The target here was a glutaredoxin domain-containing protein from Aquificaceae; glutaredoxins are small proteins best known for thiol-disulfide redox chemistry. The binder was a nanobody, which grips mainly through three loops, CDR1, CDR2 and CDR3. Residues are numbered sequentially along each chain shown.

Target: MKFLLVTQEVCPRCDRAKKLLREVQREVPFEWEEVDMYEMLDTFTYLGIATTPVLLLEDEDEDYTEEHILFMGELPRKWRLKEIIESYIEKYAEPEREAV

Starting nanobody: QVQLQESGGGLVQAGGSLRLSCAASGRTSSIFAMAWFRQTPGKEREFVAAINEITDNPLYADSVKGRLTISRGNAKNTVSLQMNVLKPDDTAVYYCAASTTGRILRPKYWGQGTQVTVSS

This is the structural model for those sequences.
Amino acid sequence: MKFLLVTQEVCPRCDRAKKLLREVQREVPFEWEEVDMYEMLDTFTYLGIATTPVLLLEDEDEDYTEEHILFMGELPRKWRLKEIIESYIEKYAEPEREAV
Amino acid sequence: QVQLQESGGGLVQAGGSLRLSCAASGRTSSIFAMAWFRQTPGKEREFVAAINEITDNPLYADSVKGRLTISRGNAKNTVSLQMNVLKPDDTAVYYCAASTTGRILRPKYWGQGTQVTVSS
């Protein structure tokens, strides 16, 4: 499980988002990567996204839909962001098992 | 291992309102998102709305945006669909659904469905 922060140059909200994710990462073990918006222009156009930053859950097949979007624009405060990331780690890391 | 029970369906006049509810039971800690789909005879199930149980972000189909509102219910693991300004085209069986992964539009668990009928 990995998060993507889609950013662009000259973006103060992107700079704040990067700083915030680094701060949370010191307290919670998770992976994230910064991706330039121009690398995801087709995805942004398809989804109708017109702002940065965007925090996404990475899709291994690159089949992005609105369901992958955690936040657009401003990220929540550190305590809420940490809480959300911890919940994603907990639910995503638990294997789904069918009752047999 | 997640059971879903819809309620609140019925007959309503065009322009009217209706509130659907869905309660989840069983292994509800595995729920990532809860959603509503609808189906008319002879057509595939159509996505209506979902709520990400982690971020509280709603997700809507374009056809219902502005008229339908998904929200958490009063009880934990309950979602509601407030349906306003109803049209005859909204007539369908409405299904509650739950996903256990980030694939919100591919839910694992389904309710039995509740009929909504909108008359002229």
């Amino acid at each position: 499980m990995k998060f993507l922060l889609v950013t662009q140059e000259v973006c103060p909200r992107c700079d704040r988002a990067k700083k915030l994710l680094r701060e949370v990462q010191r307290e919670v073990p998770f992976e994230w990567e910064e991706v330039d918006m121009y690398e995801m222009l087709d995805t942004f156009t398809y989804l109708g996204i017109a702002t940065t930053p965007v925090l996404l859950l990475e899709d291994e097949d690159e089949d992005y839909t609105e369901e992958h979007i955690l936040f657009m624009g401003e990220l929540p405060r550190k305590w809420r962001l940490k809480e959300i990331i911890e919940s994603y780690i907990e639910k995503y890391a638990e294997p789904e098992r069918e009752a047999v | 291992q997640v059971q879903l029970q819809e309620s609140g369906g019925g007959l309503v006049q065009a322009g009217g309102s209706l509130r659907l509810s869905c309660a989840a039971s069983g292994r509800t800690s595995s729920i990532f998102a809860m959603a509503w789909f609808r189906q008319t005879p002879g057509k595939e199930r159509e996505f209506v709305a979902a709520i990400n149980e982690i971020t509280d972000n709603p997700l809507y189909a374009d056809s219902v945006k502005g008229r339908l509102t998904i929200s958490r219910g009063n009880a934990k693991n309950t979602v509601s669909l407030q349906m306003n300004v109803l049209k005859p085209d909204d007539t369908a069986v409405y299904y509650c659904a739950a996903s256990t992964t980030g694939r919100i539009l591919r839910p694992k668990y389904w309710g039995q469905g509740t009929q909504v009928t909108v008359s002229s």

Everything below was computed, not measured: both the structures and the verdicts came from modelling, with each mutant judged by how convincing its predicted interface looked.

In the starting model, the nanobody sat on target helices carrying Glu66, Glu67, Arg80, Tyr88 and Lys91, plus neighboring strands and loops. In CDR1, the backbones of Ser29 and Ile31 hydrogen-bonded to target Lys91, and Phe32 lay against Tyr88. In CDR2, Ile54 nestled among Ile84, Ser87, Tyr88 and Lys91, Asp56 formed a salt bridge with Arg80, and the side chains of Asn52 and Asn57 hydrogen-bonded to Tyr88 and the backbone of Leu70. In CDR3, Ile104 and Leu105 both met Glu67. Each mutant below was built on the incumbent, the best design up to that point.

The first mutant carried Ser30Asp/Phe32Leu, both in CDR1. Predicted binding deteriorated badly, and the starting design stayed the incumbent. Ser30 had made no steady contact, but Phe32 had rested on target Tyr88, and the model could no longer place the mutant with confidence. Leucine is greasy but has no aromatic ring to set against the tyrosine, which may have contributed; the pair can't be separated.

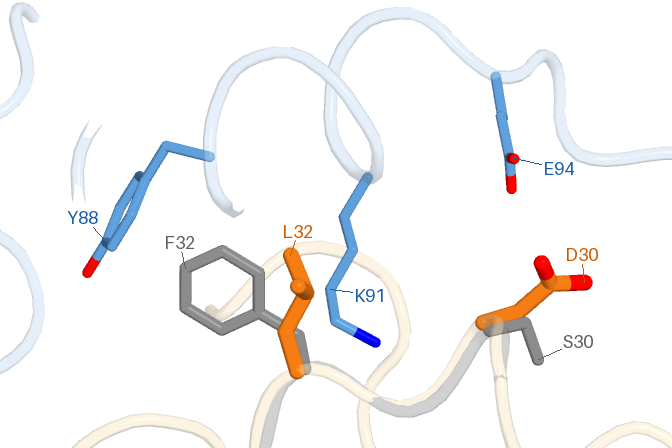
Ser30Asp/Phe32Leu laid onto the earlier design's pose, with the old side chains in gray, the new ones in orange and target residues Tyr88, Lys91 and Glu94 in blue. The close-ups each come from a single predicted structure, whose polar contacts are dashed; the text follows the consensus of the predictions, so the two can differ.

Next came Ser29Asp/Asn57Phe/Thr100Val, one change in each loop. This mutant binds the target much worse, by prediction, so the incumbent held. Asn57 had used its side chain to hydrogen-bond to the backbone of target Leu70. Phenylalanine's side chain can't make that bond, a likely part of the trouble, though no reliable docking was left to inspect and three changes shared the blame.

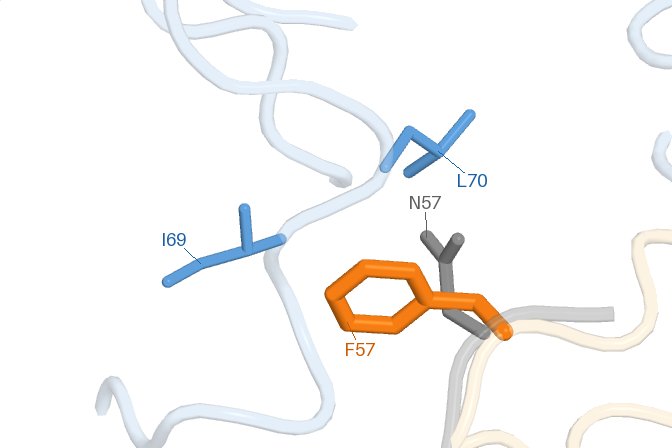
Asn57Phe in CDR2, laid onto the earlier design's pose, beside target residues Ile69 and Leu70.

Ile54Val/Thr100Asp/Arg103Ala followed, one change in CDR2 and two in CDR3. The predicted binding call was a heavy loss, and none of the three was kept. Ile54 had been surrounded by target helix residues, while Arg103 only grazed Asp61 and Glu67. The two CDR3 changes added a negative charge and removed a positive one near an acidic stretch of target, which probably didn't help. The effect of trimming Ile54 to valine stayed hidden within the trio.

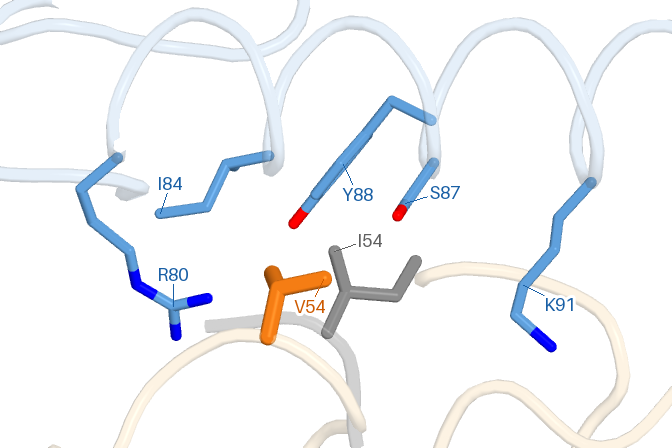
Ile54Val in CDR2, laid onto the earlier design's pose, with target residues Arg80, Ile84, Ser87, Tyr88 and Lys91.

The Ile104Leu/Lys108Ala mutant altered CDR3 alone. Relative to the incumbent, it was improved in predicted binding, and both changes were carried forward. The contacts don't explain why: Leu104 still lay against target Glu67 but lost the backbone hydrogen bond that Ile104 had made there, and position 108 merely swapped a glancing touch on Glu98 for one on Glu96.

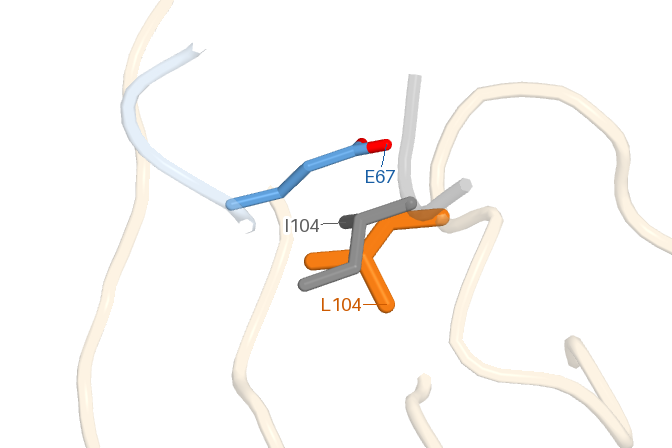
Ile104Leu in CDR3, next to target residue Glu67.

Ser29Asp/Ser30Asp then placed two acids side by side in CDR1. Its predicted affinity was far lower than the incumbent's, and the serines stayed. Ser29 had held target Lys91 through its backbone, with Ser30 just brushing the same lysine. Acids near a lysine sound promising, but target Glu94 is also close by, and repulsion from it may have outweighed any attraction. With no trustworthy pose, that remains a guess.

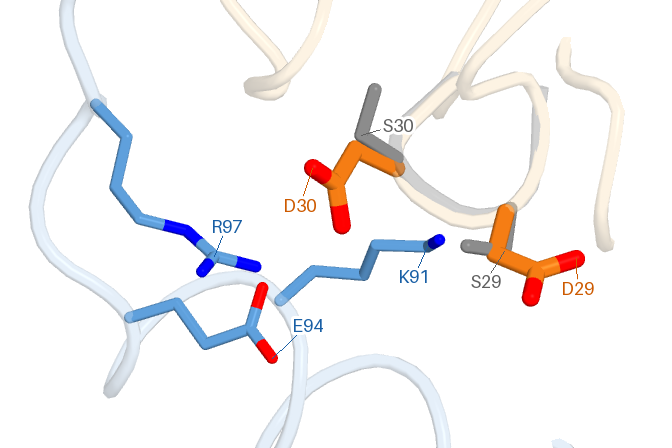
Ser29Asp/Ser30Asp in CDR1, laid onto the earlier design's pose, with target residues Lys91, Glu94 and Arg97.

Phe32Leu was tried again, this time in Phe32Leu/Leu104Gln. The effect on the binder's modelled hold was a much looser grip, and the incumbent was unchanged. Phe32 now touched target Tyr88, Lys91 and Tyr92, and Leu104 covered part of Glu67; neither contact could be traced in the mutant. One change gave up an aromatic ring and the other replaced a greasy side chain with a polar one, so both plausibly weakened the packing.

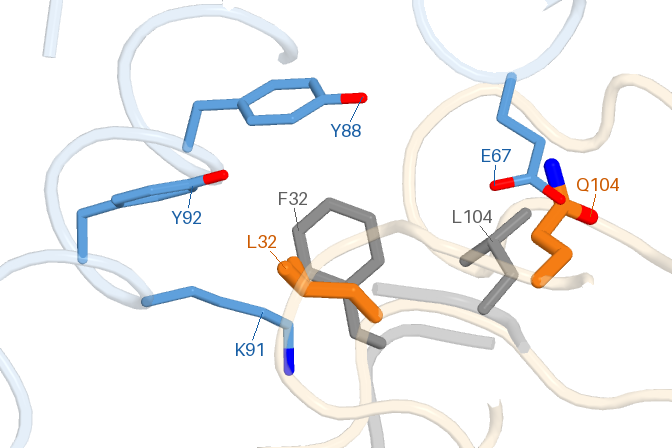
Phe32Leu/Leu104Gln, with target residues Glu67, Tyr88, Lys91 and Tyr92.

Phe32Arg/Gly102Asp brought a charge to each of two loops. Binding after these changes was predicted to deteriorate sharply, and neither was adopted. Phe32 had sat on Tyr88, Lys91 and Tyr92, while Gly102 barely met Glu67 and Tyr92. Each new charge was placed near a target residue of the same sign, arginine by Lys91 and aspartate by Glu67, so repulsion is a reasonable suspect.

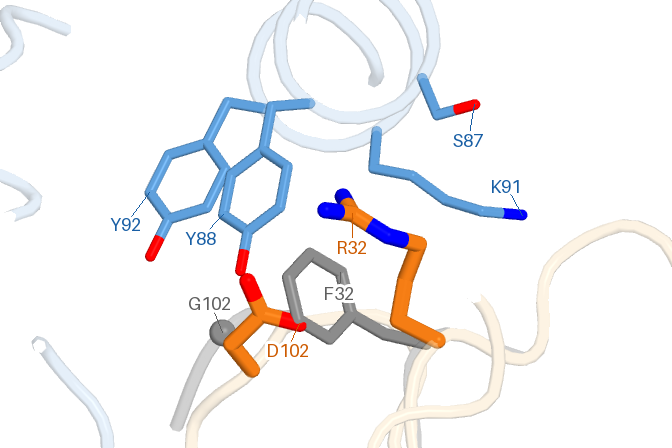
Phe32Arg/Gly102Asp, laid onto the earlier design's pose, with target residues Ser87, Tyr88, Lys91 and Tyr92.

Arg103Thr/Leu104Phe changed two neighbors in CDR3. This mutant probably binds the target much worse, according to the model, and the incumbent survived. Arg103 had made only light contact with Glu67, the same residue Leu104 leaned on. Threonine removes a positive charge that suits this acidic surface, a possible cause, but the bulkier phenylalanine next door could equally be responsible.

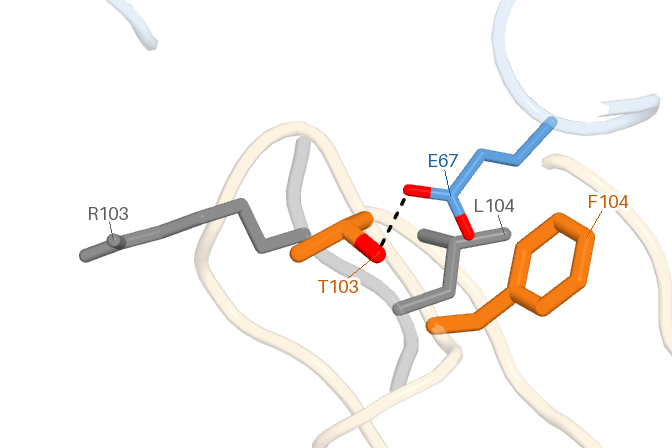
Arg103Thr/Leu104Phe in CDR3, beside target residue Glu67.

Ser29His/Phe32Ile/Thr55Leu spanned CDR1 and CDR2. The computed call was a large loss, so all three were dropped. They touched the backbone bond from Ser29 to target Lys91, the ring of Phe32 against Tyr88, Lys91 and Tyr92, and Thr55's slight contact with Arg80, Ile84 and Tyr88. Isoleucine, like leucine before it, offers no aromatic ring at position 32, which may account for some of the drop.

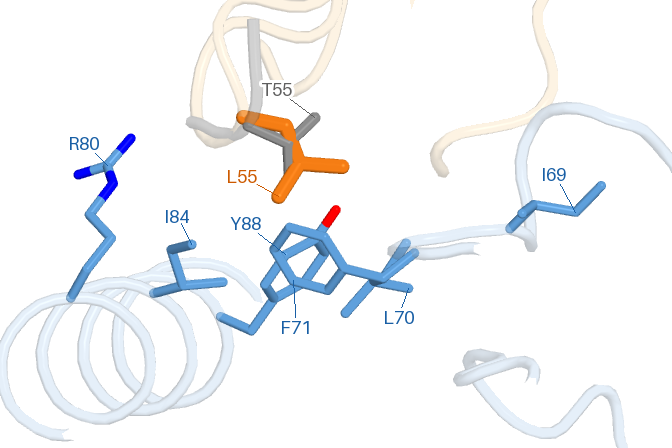
Thr55Leu in CDR2, with target residues Ile69, Leu70, Phe71, Arg80, Ile84 and Tyr88.

Asp56Gln/Gly102Glu/Tyr109Thr came next. Compared with the incumbent, the mutant was severely impaired in predicted binding, and nothing was carried over. Asp56 had formed a salt bridge with target Arg80; glutamine has no charge to offer in return, and that is the clearest likely cost. Gly102 and Tyr109 had touched the target only lightly, but the glutamate did add a negative charge near Glu67.

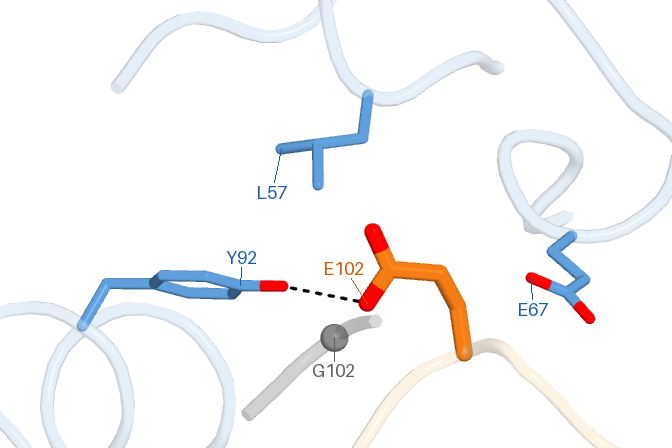
Gly102Glu in CDR3, near target residues Leu57, Glu67 and Tyr92.

Pro58Thr/Thr100Val/Gly102Ile put a greasy side chain where glycine had none. Predicted affinity was much higher than the incumbent's, and all three changes were kept. Ile102 now packed against target Leu57 and His68, a natural match for a greasy side chain and the likeliest contributor. Thr58 still made no steady contact, and Val100 lost a faint touch on Glu96. Elsewhere, Asn57's side chain gained a hydrogen bond to the backbone of Ile69, and Leu104's backbone regained one to Glu67.

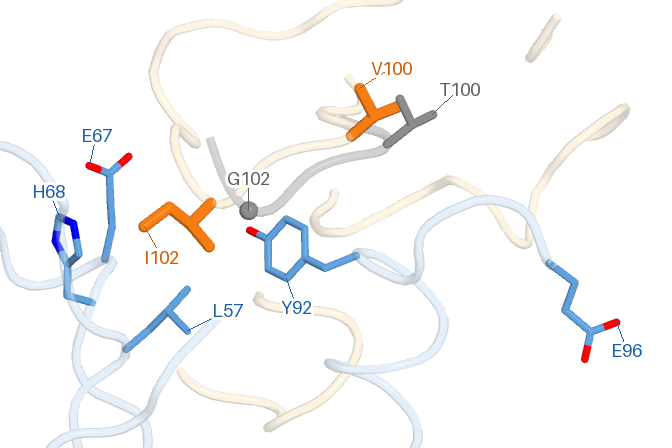
Thr100Val/Gly102Ile in CDR3, with target residues Leu57, Glu67, His68, Tyr92 and Glu96.

Phe32Tyr/Asn57Phe/Ile102Gly followed, the last of these returning position 102 to glycine. The modelled effect was a much looser hold, and the incumbent stood. Asn57's hydrogen bonds to the backbones of target Ile69 and Leu70 are beyond the reach of a phenylalanine side chain, and glycine can't replace Ile102's packing. Tyrosine keeps an aromatic ring, so its own effect at position 32 was left open.

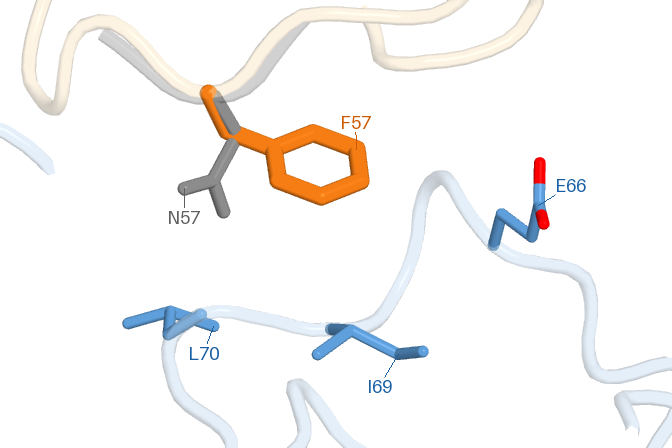
Asn57Phe in CDR2, laid onto the earlier design's pose, with target residues Glu66, Ile69 and Leu70.

Ser29Pro/Ile102Tyr/Leu104Lys was another mixed set. Predicted binding deteriorated greatly, and the incumbent was retained. Ile102 had packed on Leu57 and His68, and Leu104 on Glu67. A lysine facing a glutamate might look attractive on charge alone, yet it also gives up leucine's greasy surface, perhaps the more important feature here. Proline and tyrosine may have mattered as much.

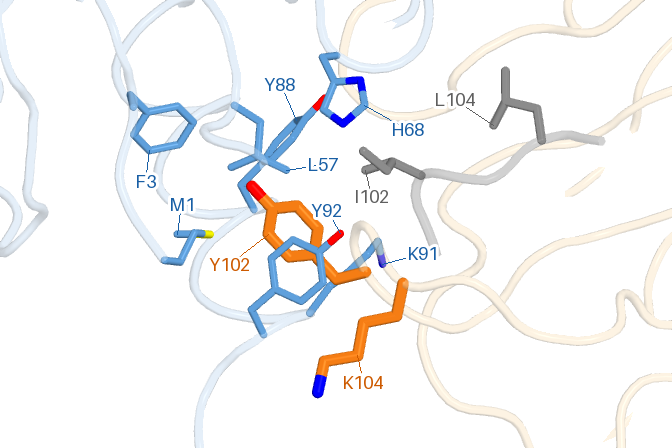
Ile102Tyr/Leu104Lys in CDR3, laid onto the earlier design's pose, with target residues Met1, Phe3, Leu57, His68, Tyr88, Lys91 and Tyr92.

Phe32Trp/Ala33Gly/Thr101Ser enlarged one aromatic residue and trimmed two small ones. The mutant binds the target better, the model suggests, and it became the incumbent with all three changes. Trp32 touched Tyr88, Lys91 and Tyr92, where Phe32 had been meeting only the first two; its broader aromatic surface is a plausible reason. Positions 33 and 101 made no steady contact before or after, but Arg103 gained a salt bridge with target Asp63 and a side-chain hydrogen bond to its backbone.

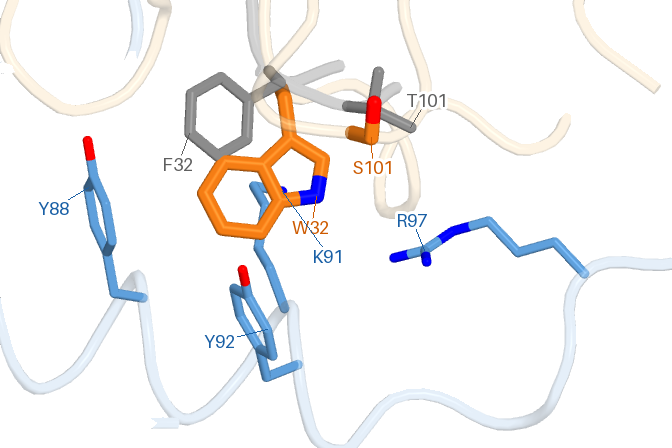
Phe32Trp/Thr101Ser, with target residues Tyr88, Lys91, Tyr92 and Arg97.

Asn57Phe/Ile102Gly was then tested without any change at position 32. The predicted call was a severe loss, and Asn57 and Ile102 remained. The mutant gave up the same features as before: side-chain hydrogen bonds to the backbones of Ile69 and Leu70, and packing on Leu57, Glu67 and His68. So this pair appears damaging without Phe32Tyr, although the two can't be told apart.

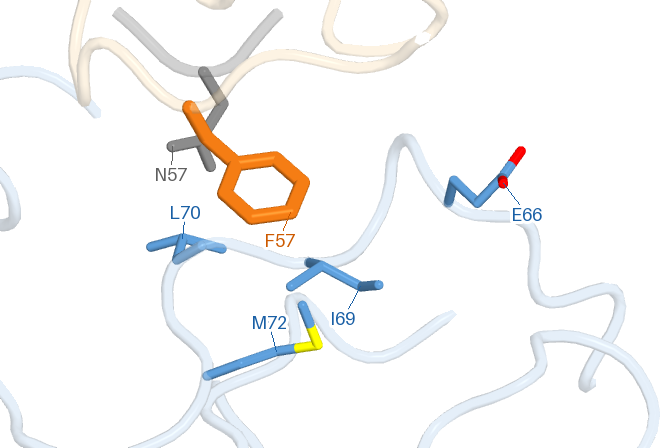
Asn57Phe in CDR2, beside target residues Glu66, Ile69, Leu70 and Met72.

Thr55His/Asp56Asn/Ile102Leu kept position 102 greasy while altering two CDR2 neighbors. Relative to the incumbent, it was strongly impaired in predicted binding, and the changes were discarded. Here the pose was clear enough to read. His55 gained contacts with Leu70 and Ile84 and a hydrogen bond to Tyr88, and Leu102 kept all of Ile102's partners. But neutral Asn56 only grazed Arg80, with the salt bridge gone, and Asn52 lost its hydrogen bond to Tyr88. The missing charge pair is the likeliest culprit.

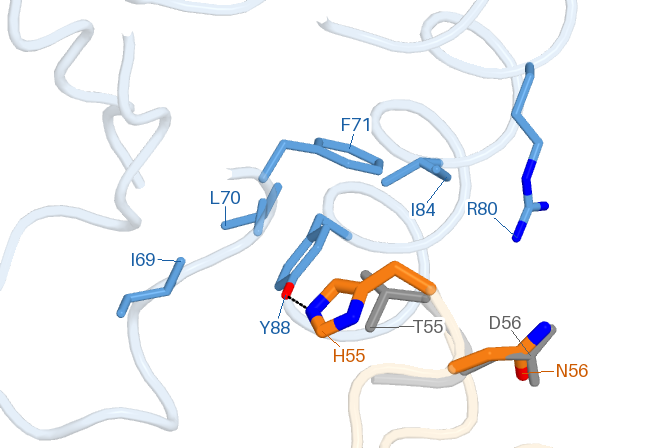
Thr55His/Asp56Asn in CDR2, with target residues Ile69, Leu70, Phe71, Arg80, Ile84 and Tyr88.

Ser29Arg/Ile31Gln/Val100Ala made two changes in CDR1 and one in CDR3. Its predicted affinity was similar to the incumbent's, which therefore stayed in place. Arg29 added a salt bridge with target Glu94, and both CDR1 positions kept their backbone hydrogen bonds to Lys91. Ala100 traded a faint touch on Arg97 for one on Glu96. The extra salt bridge brought no visible net benefit, perhaps because it sits at the exposed edge of the contact.

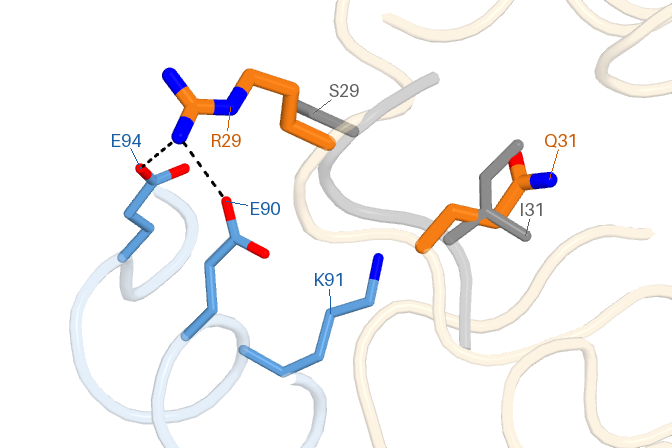
Ser29Arg/Ile31Gln in CDR1, with target residues Glu90, Lys91 and Glu94.

The overall best was therefore the Phe32Trp/Ala33Gly/Thr101Ser mutant, which also carried Pro58Thr, Thr100Val, Gly102Ile, Ile104Leu and Lys108Ala from earlier rounds. It was predicted to bind far better than the starting nanobody.

Final design: QVQLQESGGGLVQAGGSLRLSCAASGRTSSIWGMAWFRQTPGKEREFVAAINEITDNTLYADSVKGRLTISRGNAKNTVSLQMNVLKPDDTAVYYCAASVSIRLLRPAYWGQGTQVTVSS

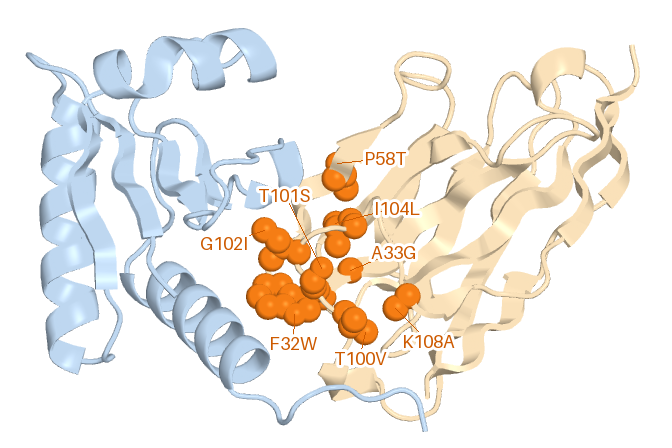
The whole final complex, with the target in pale blue, the binder in pale orange and the side chains that differ from the start as orange spheres.

What does this target want from a binder? The predictions favor a broad aromatic side chain at position 32, lying over target Tyr88, Lys91 and Tyr92. Tryptophan was in a winning set, while leucine, isoleucine and arginine appeared only in losing ones; tyrosine remains unresolved. Position 102 favors a greasy, branched side chain against Leu57 and His68. Aspartate, glutamate and tyrosine all featured in failures there, as did a return to glycine, while leucine at least kept the contacts.

In CDR2, the safest reading is to keep Asp56 for its salt bridge with Arg80, since both neutral replacements came in losing sets, and to keep Asn57 for its side-chain bonds to the target backbone, since phenylalanine was in three. Ile54 fills a well-packed spot, though only valine was tried, and in company. Thr55 also looks worth leaving alone.

In CDR3, Arg103 suits the acidic surface around Asp59 and Asp63, and its alanine and threonine replacements both belonged to failed mutants. Leucine at position 104 looks preferable to glutamine, phenylalanine or lysine. Position 100 seems forgiving of small, uncharged side chains. In CDR1, positions 29 and 31 work mainly through their backbones: arginine and glutamine were tolerated there, but aspartate at 29 or 30 is best avoided. Since most changes were tested in groups, these are leanings, and only experiment can show whether the final design really binds.